# Mutating a minibinder against a NusG-like N-terminal domain-containing protein

The target was a NusG-like N-terminal domain-containing protein from Flavobacteriales.

Target sequence: MNFIKGWYVIYTKSRYEKKTAQVLTEQNFKVYLPLNKTISQWSDRKKKVEKPLFSSYVFIYLETIKDYLRALAIDGVVVFIKFGDRLVRVLDEEINRIKLFLNEFSEVELRGSLEIKVGEKKKITSGPFENYECEIIKIDNKEKICVRIESLKHSILAEMHSYHLI

Starting binder sequence: GPALDEFRDVLALLSRKARRTMRRSDDVEMTRMVADQVRSTGKSEHPEIAAEPDVTDDIRAQLKALLDQFIKDLNAAFAAYLASQQ

This is the structural model for those sequences.
């Protein structure tokens, strides 16, 4: 039984995600830190910021057990996330869906997948996501685009705008 | 051989990091999480931490012994850390 190559999930201390991702990148690891574009209240004004979408999570692509141990030895890395006694792995297509979604949407929401009912599948007919199938969920009389990340048991939601669906 | 030396080097880095984490953090639970994750590396039943495909059974046994000794040393360091918190 060989080490299973793929995306794994590093747990960091809160607010250390960016620094830890930077260090890992400098050490020649392939990493991904999903950032959500948000508006932060700053005393008497609003400020646009990018915050980790998954607090305390950094994604890392590992090929060998030695690389797993090397990553675990990096300052800022606490542990790898597990469900039960197994390390969580995230599919390449799930990582790509997160990247694509966050590139096009801001102010997204993160929800546990069990909190969200199955929505209606529709196809996007214009823009950079043309021909992608998406799930539409109604929450509080608003339609939202839902992307499910089954490996993490979480879903990402964004408000609908001027996209055309069928 | 060279493969075993690389593992020894990585385990030494892990040992130093674990000790720094204990010195810098009052969070005993975080320290326990680190120790538990390193401890699981030596288990042969973890599919995610299977041995390297290019090693012989003899080298694999030596790697297991090295990991077992590392876990023993880490447990001793962790026990000393807990005693220092009294």
């Amino acid at each position: 039984m060989n080490f299973i190559k793929g995306w794994y999930v590093i747990y960091t201390k809160s607010r250390y995600e960016k620094k830890t991702a930077q260090v890992l990148t400098e050490q020649n690891f392939k990493v991904y830190l999903p950032l959500n574009k948000t508006i932060s209240q700053w005393s008497d004004r609003k400020k646009k910021v990018e915050k980790p979408l998954f607090s305390s999570y950094v994604f890392i692509y590992l090929e060998t057990i030695k690389d797993y141990l090397r990553a675990l030895a990096i300052d800022g890395v606490v542990v790898f996330i597990k469900f039960g006694d197994r390390l969580v792995r995230v599919l390449d297509e799930e990582i790509n869906r997160i990247k694509l979604f966050l590139n096009e949407f801001s102010e997204v929401e993160l929800r546990g997948s069990l909190e969200i009912k199955v929505g209606e599948k529709k196809k996007i007919t214009s823009g950079p996501f043309e021909n992608y199938e998406c799930e539409i969920i109604k929450i509080d009389n608003k339609e939202k685009i839902c992307v499910r990340i089954e490996s993490l048991k979480h879903s990402i939601l964004a408000e609908m705008h001027s996209y055309h669906l069928i | 051989g060279p493969a075993l030396d690389e593992f020894r080097d990585v385990l030494a880095l892990l040992s130093r990091k674990a000790r720094r984490t204990m010195r810098r953090s009052d969070d005993v639970e975080m320290t326990r999480m680190v120790a538990d994750q390193v401890r699981s590396t030596g288990k042969s039943e973890h599919p995610e931490i299977a041995a390297e495909p290019d090693v012989t059974d003899d080298i694999r046994a030596q790697l297991k012994a090295l990991l077992d000794q590392f876990i023993k040393d880490l447990n001793a360091a962790f026990a000393a850390y807990l005693a220092s918190q009294q």

All structures and effects on binding here came from computational predictions, not measurements.

## Design 1: L13K+V38S

In the starting binder, L13 on helix 1 only grazed target A73, and V38 on helix 2 only grazed target L72. With lysine and serine in their places, computed binding went down. No reliable pose emerged. Both mutations removed hydrophobic character, perhaps weakening packing near the interface, but their effects could not be separated. The starting binder remained the current lead.

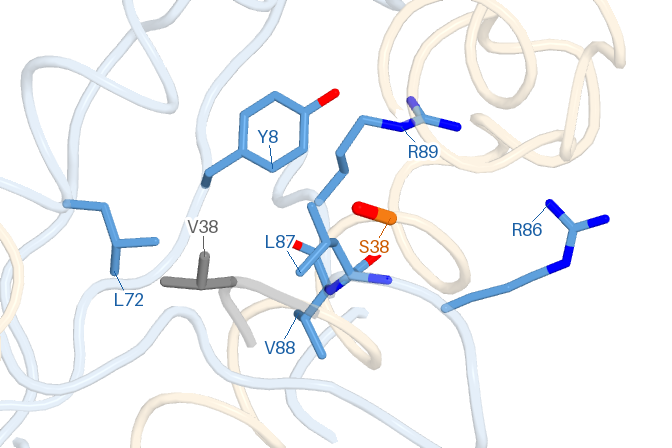
V38S overlaid on the earlier pose, with the old side chain gray, the new one orange, and target residues including Y8, L72 and L87 blue. In every panel, a dashed line is a polar contact in that particular model; the text goes by what most predictions agree on, which may be fewer bonds.

## Design 2: K17I+M33E

Binder K17, on helix 1, hydrogen bonded to the backbone of target L72, I74 and V77 and rested against A73 and I74. On helix 2, M33 lay against target V79. This pair of mutations was expected to hurt, and the binder's placement became uncertain. Either could have been responsible: isoleucine has no side-chain hydrogen bond donor, and glutamate is a poor partner for valine.

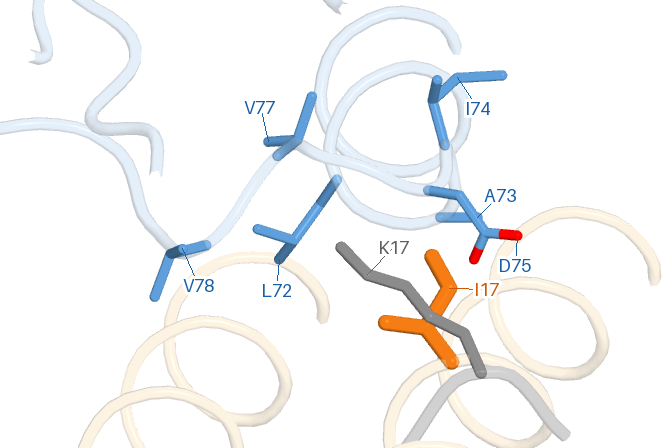
K17I superimposed on the earlier pose, beside target L72, I74 and V77.

## Design 3: P47D+I49E

Two helix 2 residues became acidic: P47, which skimmed target M1 and N2, and I49, which packed against target I65. Computed binding fell, with no dependable pose. Placing charge beside a hydrophobic isoleucine was a plausible cause, though neither mutation was tried alone.

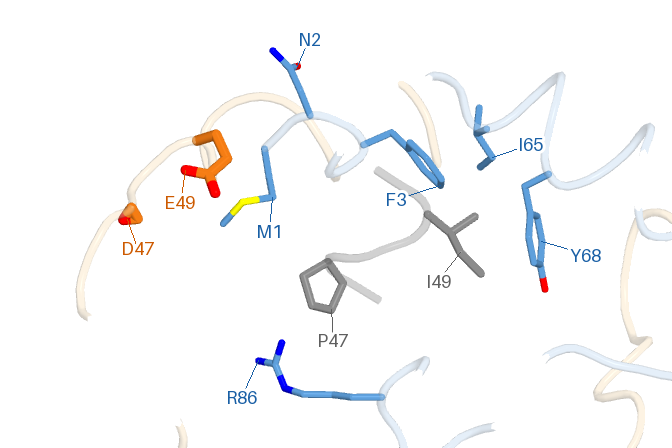
P47D+I49E overlaid on the earlier pose, near target M1, N2, F3 and I65.

## Design 4: F7E

Binder F7, early in helix 1, leaned on target L69. Swapping it for glutamate lowered computed binding and left the complex poorly defined. A carboxylate prefers water, so it probably could not cover the leucine as the aromatic ring had.

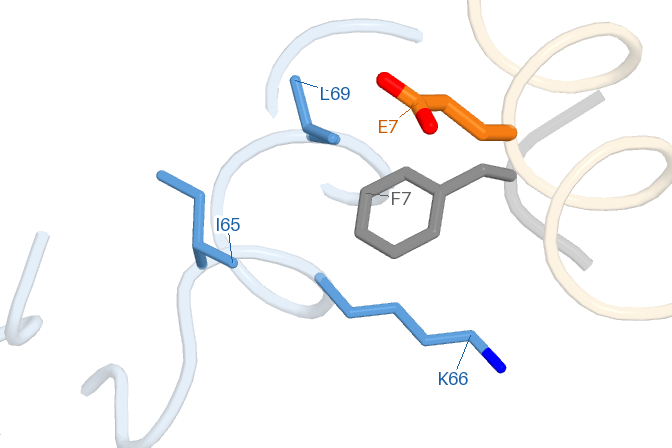
F7E beside target I65, K66 and L69.

## Design 5: M30E+E52L

M30 on binder helix 2 touched target K13 and V78, while E52, in a binder loop, touched target I65. Together, the mutations were expected to hurt. Pairing glutamate with lysine and leucine with isoleucine was chemically plausible, but no trustworthy pose supported either contact. Losing methionine's cover over target V78 may have outweighed any gain.

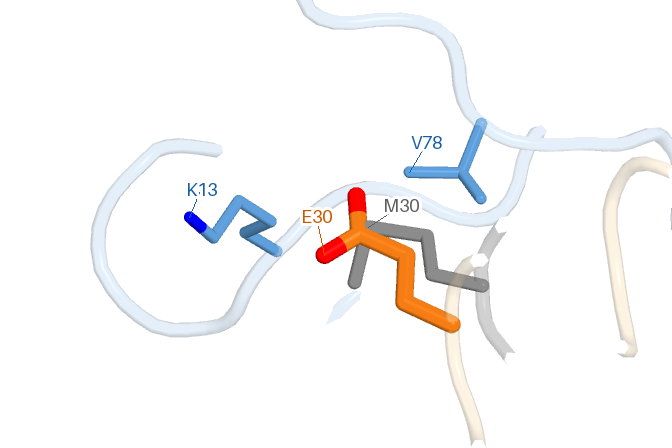
M30E next to target K13 and V78.

## Design 6: K17F

Phenylalanine replaced binder K17, the hydrogen bond donor to the backbone of target L72, I74 and V77. Computed binding dropped, and the binder could not be placed with confidence. The likely reason was that those backbone carbonyls needed a donor, which a phenyl ring cannot supply.

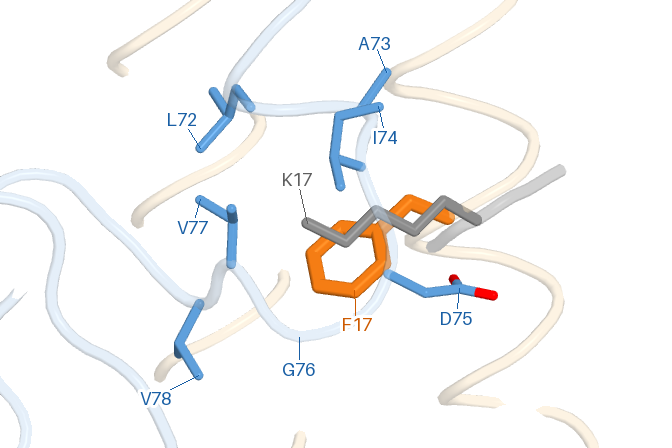
K17F superimposed on the earlier pose, along target residues L72 through V78.

## Design 7: L14W+Q37Y

Binder L14, on helix 1, sat against target L72 and A73. Q37, on helix 2, contacted target L72, V79 and F80 and hydrogen bonded to the F80 backbone. Making both aromatic sent computed binding down. The pose was unreliable, but the rings may have crowded the area around target L72, or tyrosine may have missed the backbone bond.

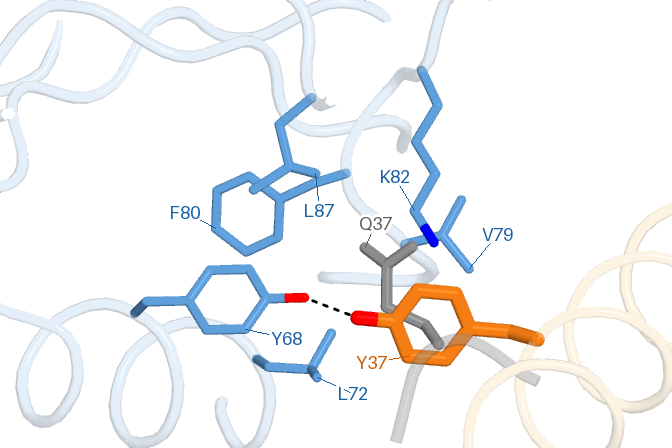
Q37Y among target L72, V79 and F80.

## Design 8: L13M+E48W

Binder L13 made only glancing contact with target A73, as did E48, on helix 2, with target F3. Computed binding went up sharply, and this design became the current lead.

M13 now packed against target A73 and W48 against target K66 and L69, while binder F7 lost its contact with L69. Flexible methionine may have reached the alanine more easily, and tryptophan offered a broad nonpolar face. Because the mutations arrived together, neither could be given the credit.

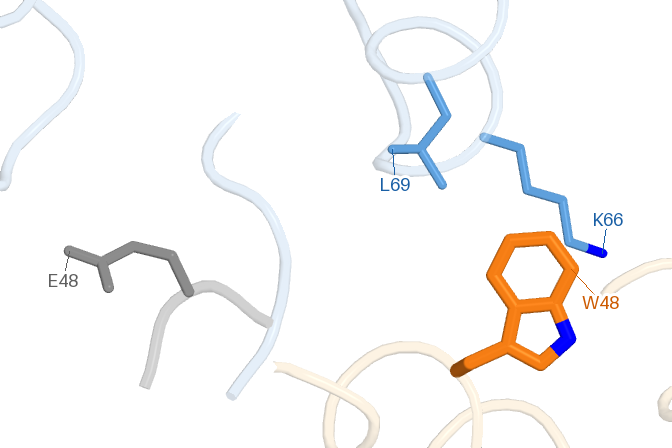
E48W near target K66 and L69, with the old binder overlaid on the new pose.

## Design 9: M13W+T41V

In the current lead, M13 touched target A73, and T41 on helix 2 touched target L69. Changing them to tryptophan and valine was expected to hurt. W13 hardly reached A73, whereas V41 kept the L69 contact. That suggested a poor fit for the rigid ring, although losing threonine's hydroxyl could also have mattered.

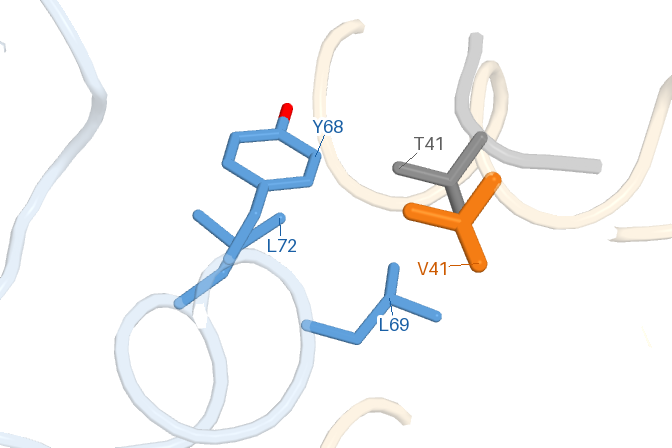
T41V beside target Y68, L69 and L72.

## Design 10: T41Y

Binder T41, resting on target L69, became tyrosine. Computed binding fell steeply, and no convincing pose remained. The much larger side chain probably lacked room against the target helix.

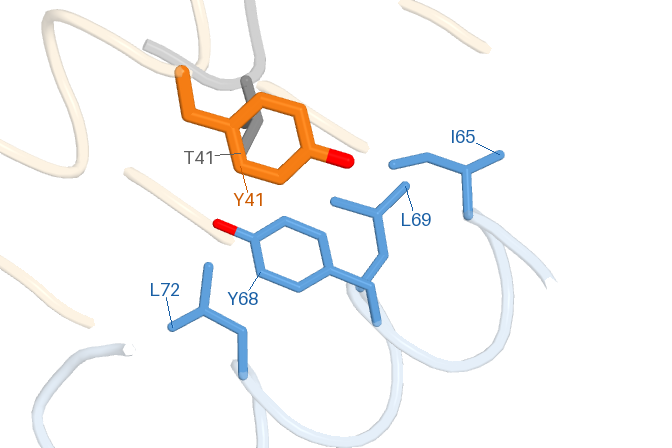
T41Y with target I65, Y68, L69 and L72.

## Design 11: M33F

Phenylalanine took the place of binder M33, which lay on V79 in a target strand. This was expected to hurt badly, and the binding geometry became uncertain. Hydrophobicity alone seemed insufficient: methionine can bend to follow a surface that a flat ring may not fit.

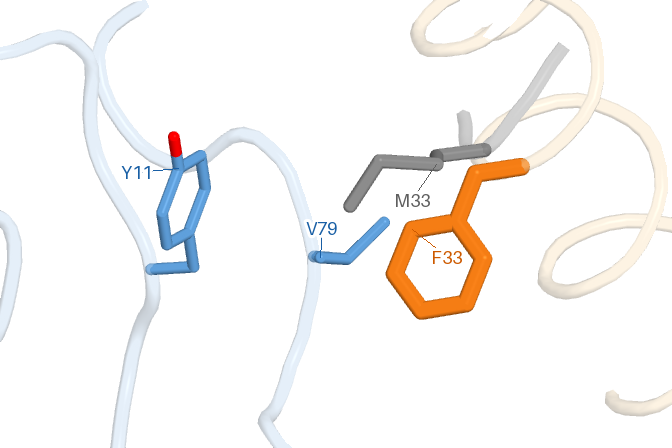
M33F next to target Y11 and V79.

## Design 12: L14P

Binder L14, which had contacted target L72 and A73 in the starting complex, became proline. Computed binding plunged, leaving no credible pose. Proline lacks the backbone NH used in helical hydrogen bonding, so it probably distorted helix 1 close to binder M13 and K17.

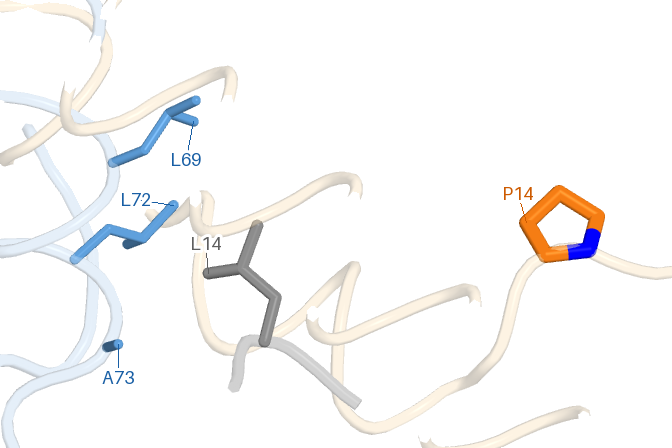
L14P overlaid on the earlier pose, near target L69, L72 and A73.

## Design 13: R24N

In the current lead, R24 on helix 1 formed a salt bridge with target D75. Asparagine there raised computed binding greatly, and the mutation joined L13M+E48W in the current lead.

N24 made no consistent target contact, but binder M33 gained packing against target Y11, and binder T41 against target Y68. Releasing the salt bridge may have let helix 2 settle more closely, though the local contacts did not explain the gain.

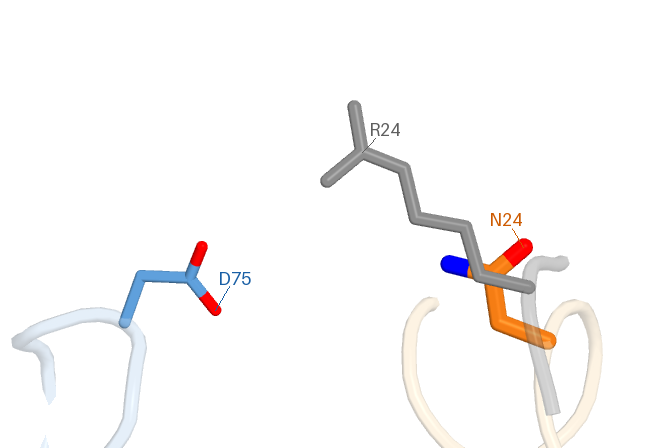
R24N and target D75.

## Design 14: M33G

Binder M33, now touching both Y11 and V79 on the target, was cut back to glycine. A large drop in computed binding followed. G33 had no lasting contact with the target. The lost packing was the likely cause, perhaps compounded by glycine's tendency to loosen helices.

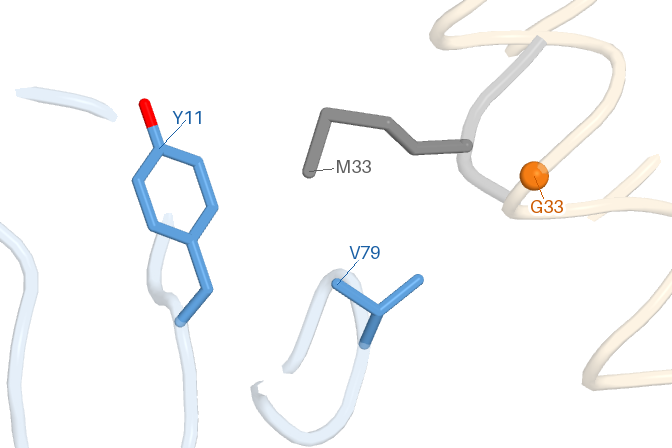
M33G beside target Y11 and V79.

## Design 15: W48M

In the current lead's model, W48 had shifted to lie against target M1 and N2. Replacing it with methionine left computed binding about the same, so tryptophan was kept. M48 still packed against M1, though not N2, suggesting that a smaller hydrophobic side chain sufficed in this pose.

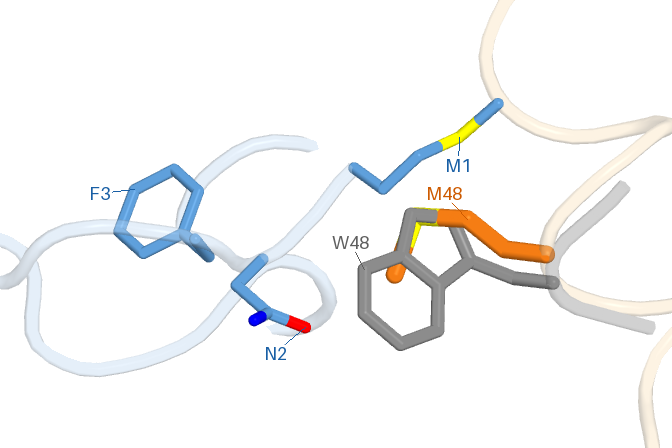
W48M near target M1, N2 and F3.

## Design 16: V10I+K17I

Binder V10, on helix 1, touched target L69. Binder K17 now hydrogen bonded to the backbone of target L72, V77 and V78, and also leaned on L72. Isoleucine at both positions was expected to hurt severely.

I10 only brushed L69, and I17 packed against L72 and A73 without the hydrogen bonds. Binder L14 gained contact with target L69, and binder R20 bonded to the target's A73 backbone, while binder M13 and E45 lost A73 and L69, respectively. Losing lysine's hydrogen bonds was the likeliest cause, consistent with K17F, but V10I may have contributed.

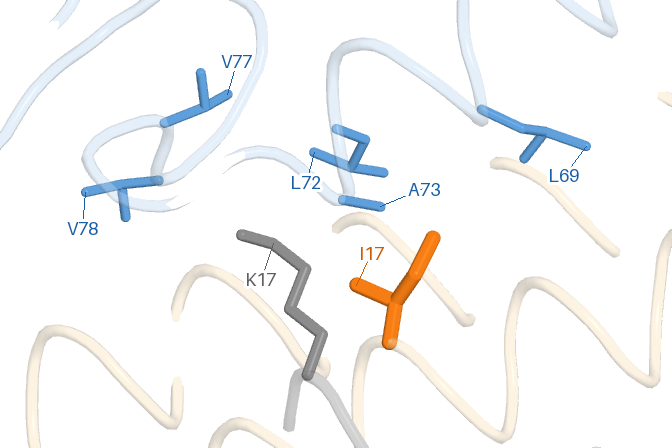
K17I among target L72, A73, V77 and V78.

## Design 17: M13F

Binder M13, which spanned target L69 and A73 in the current lead, became phenylalanine. Computed binding went down by a wide margin. F13 kept only L69, and on helix 2, T41 lost its packing against target Y68 and E45 against target L69. As with tryptophan, the ring apparently fitted A73 poorly, and it may have nudged the rest of the interface.

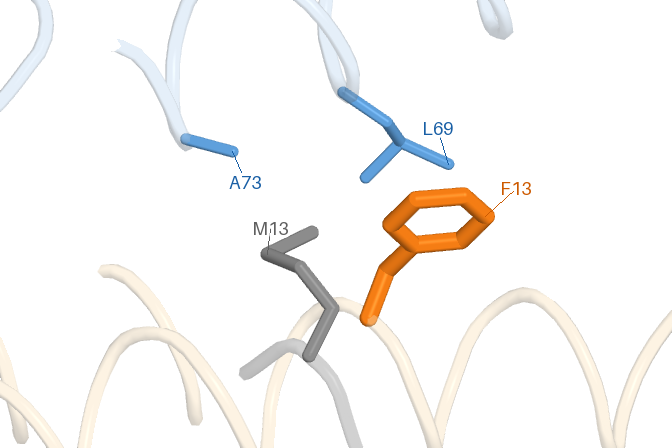
M13F beside target L69 and A73.

## The best design

The best design carried L13M+R24N+E48W, with a confidently predicted interface and computed binding far above that of the starting binder.

Final binder sequence: GPALDEFRDVLAMLSRKARRTMRNSDDVEMTRMVADQVRSTGKSEHPWIAAEPDVTDDIRAQLKALLDQFIKDLNAAFAAYLASQQ

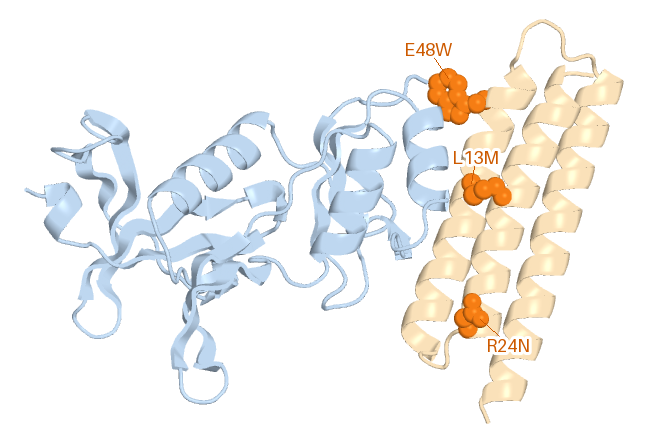
The whole final complex, with the target pale blue, the binder pale orange, and the L13M+R24N+E48W side chains as orange spheres.

## What this target wants from a binder

The predictions favored hydrogen bonds to the target's backbone, surrounded by closely fitting nonpolar side chains. Binder K17 bonded to target L72, V77 and V78, and every design that replaced it lost computed binding. Binder Q37 bonded to target F80, although it was never mutated alone.

For packing, the predictions favored flexible methionine at binder position 13, against target L69 and A73, and at position 33, against target Y11 and V79. Binder V10 also covered target L69, while binder M30 and V34 covered target V78. Position 41 suited a small residue, with threonine both touching and hydrogen bonding to target Y68. Binder S40 bonded to target K82, and binder E45 lay against target I65 and L69, but neither was varied. Position 48 accepted tryptophan or methionine, and position 24 did better with asparagine than with a salt-bridging arginine.

The predictions disfavored aromatic rings at binder positions 13, 17, 33 and 41, proline at 14 and glycine at 33. Designs that put charges in place of hydrophobic contact residues also lost computed binding, though only F7E tested that in isolation.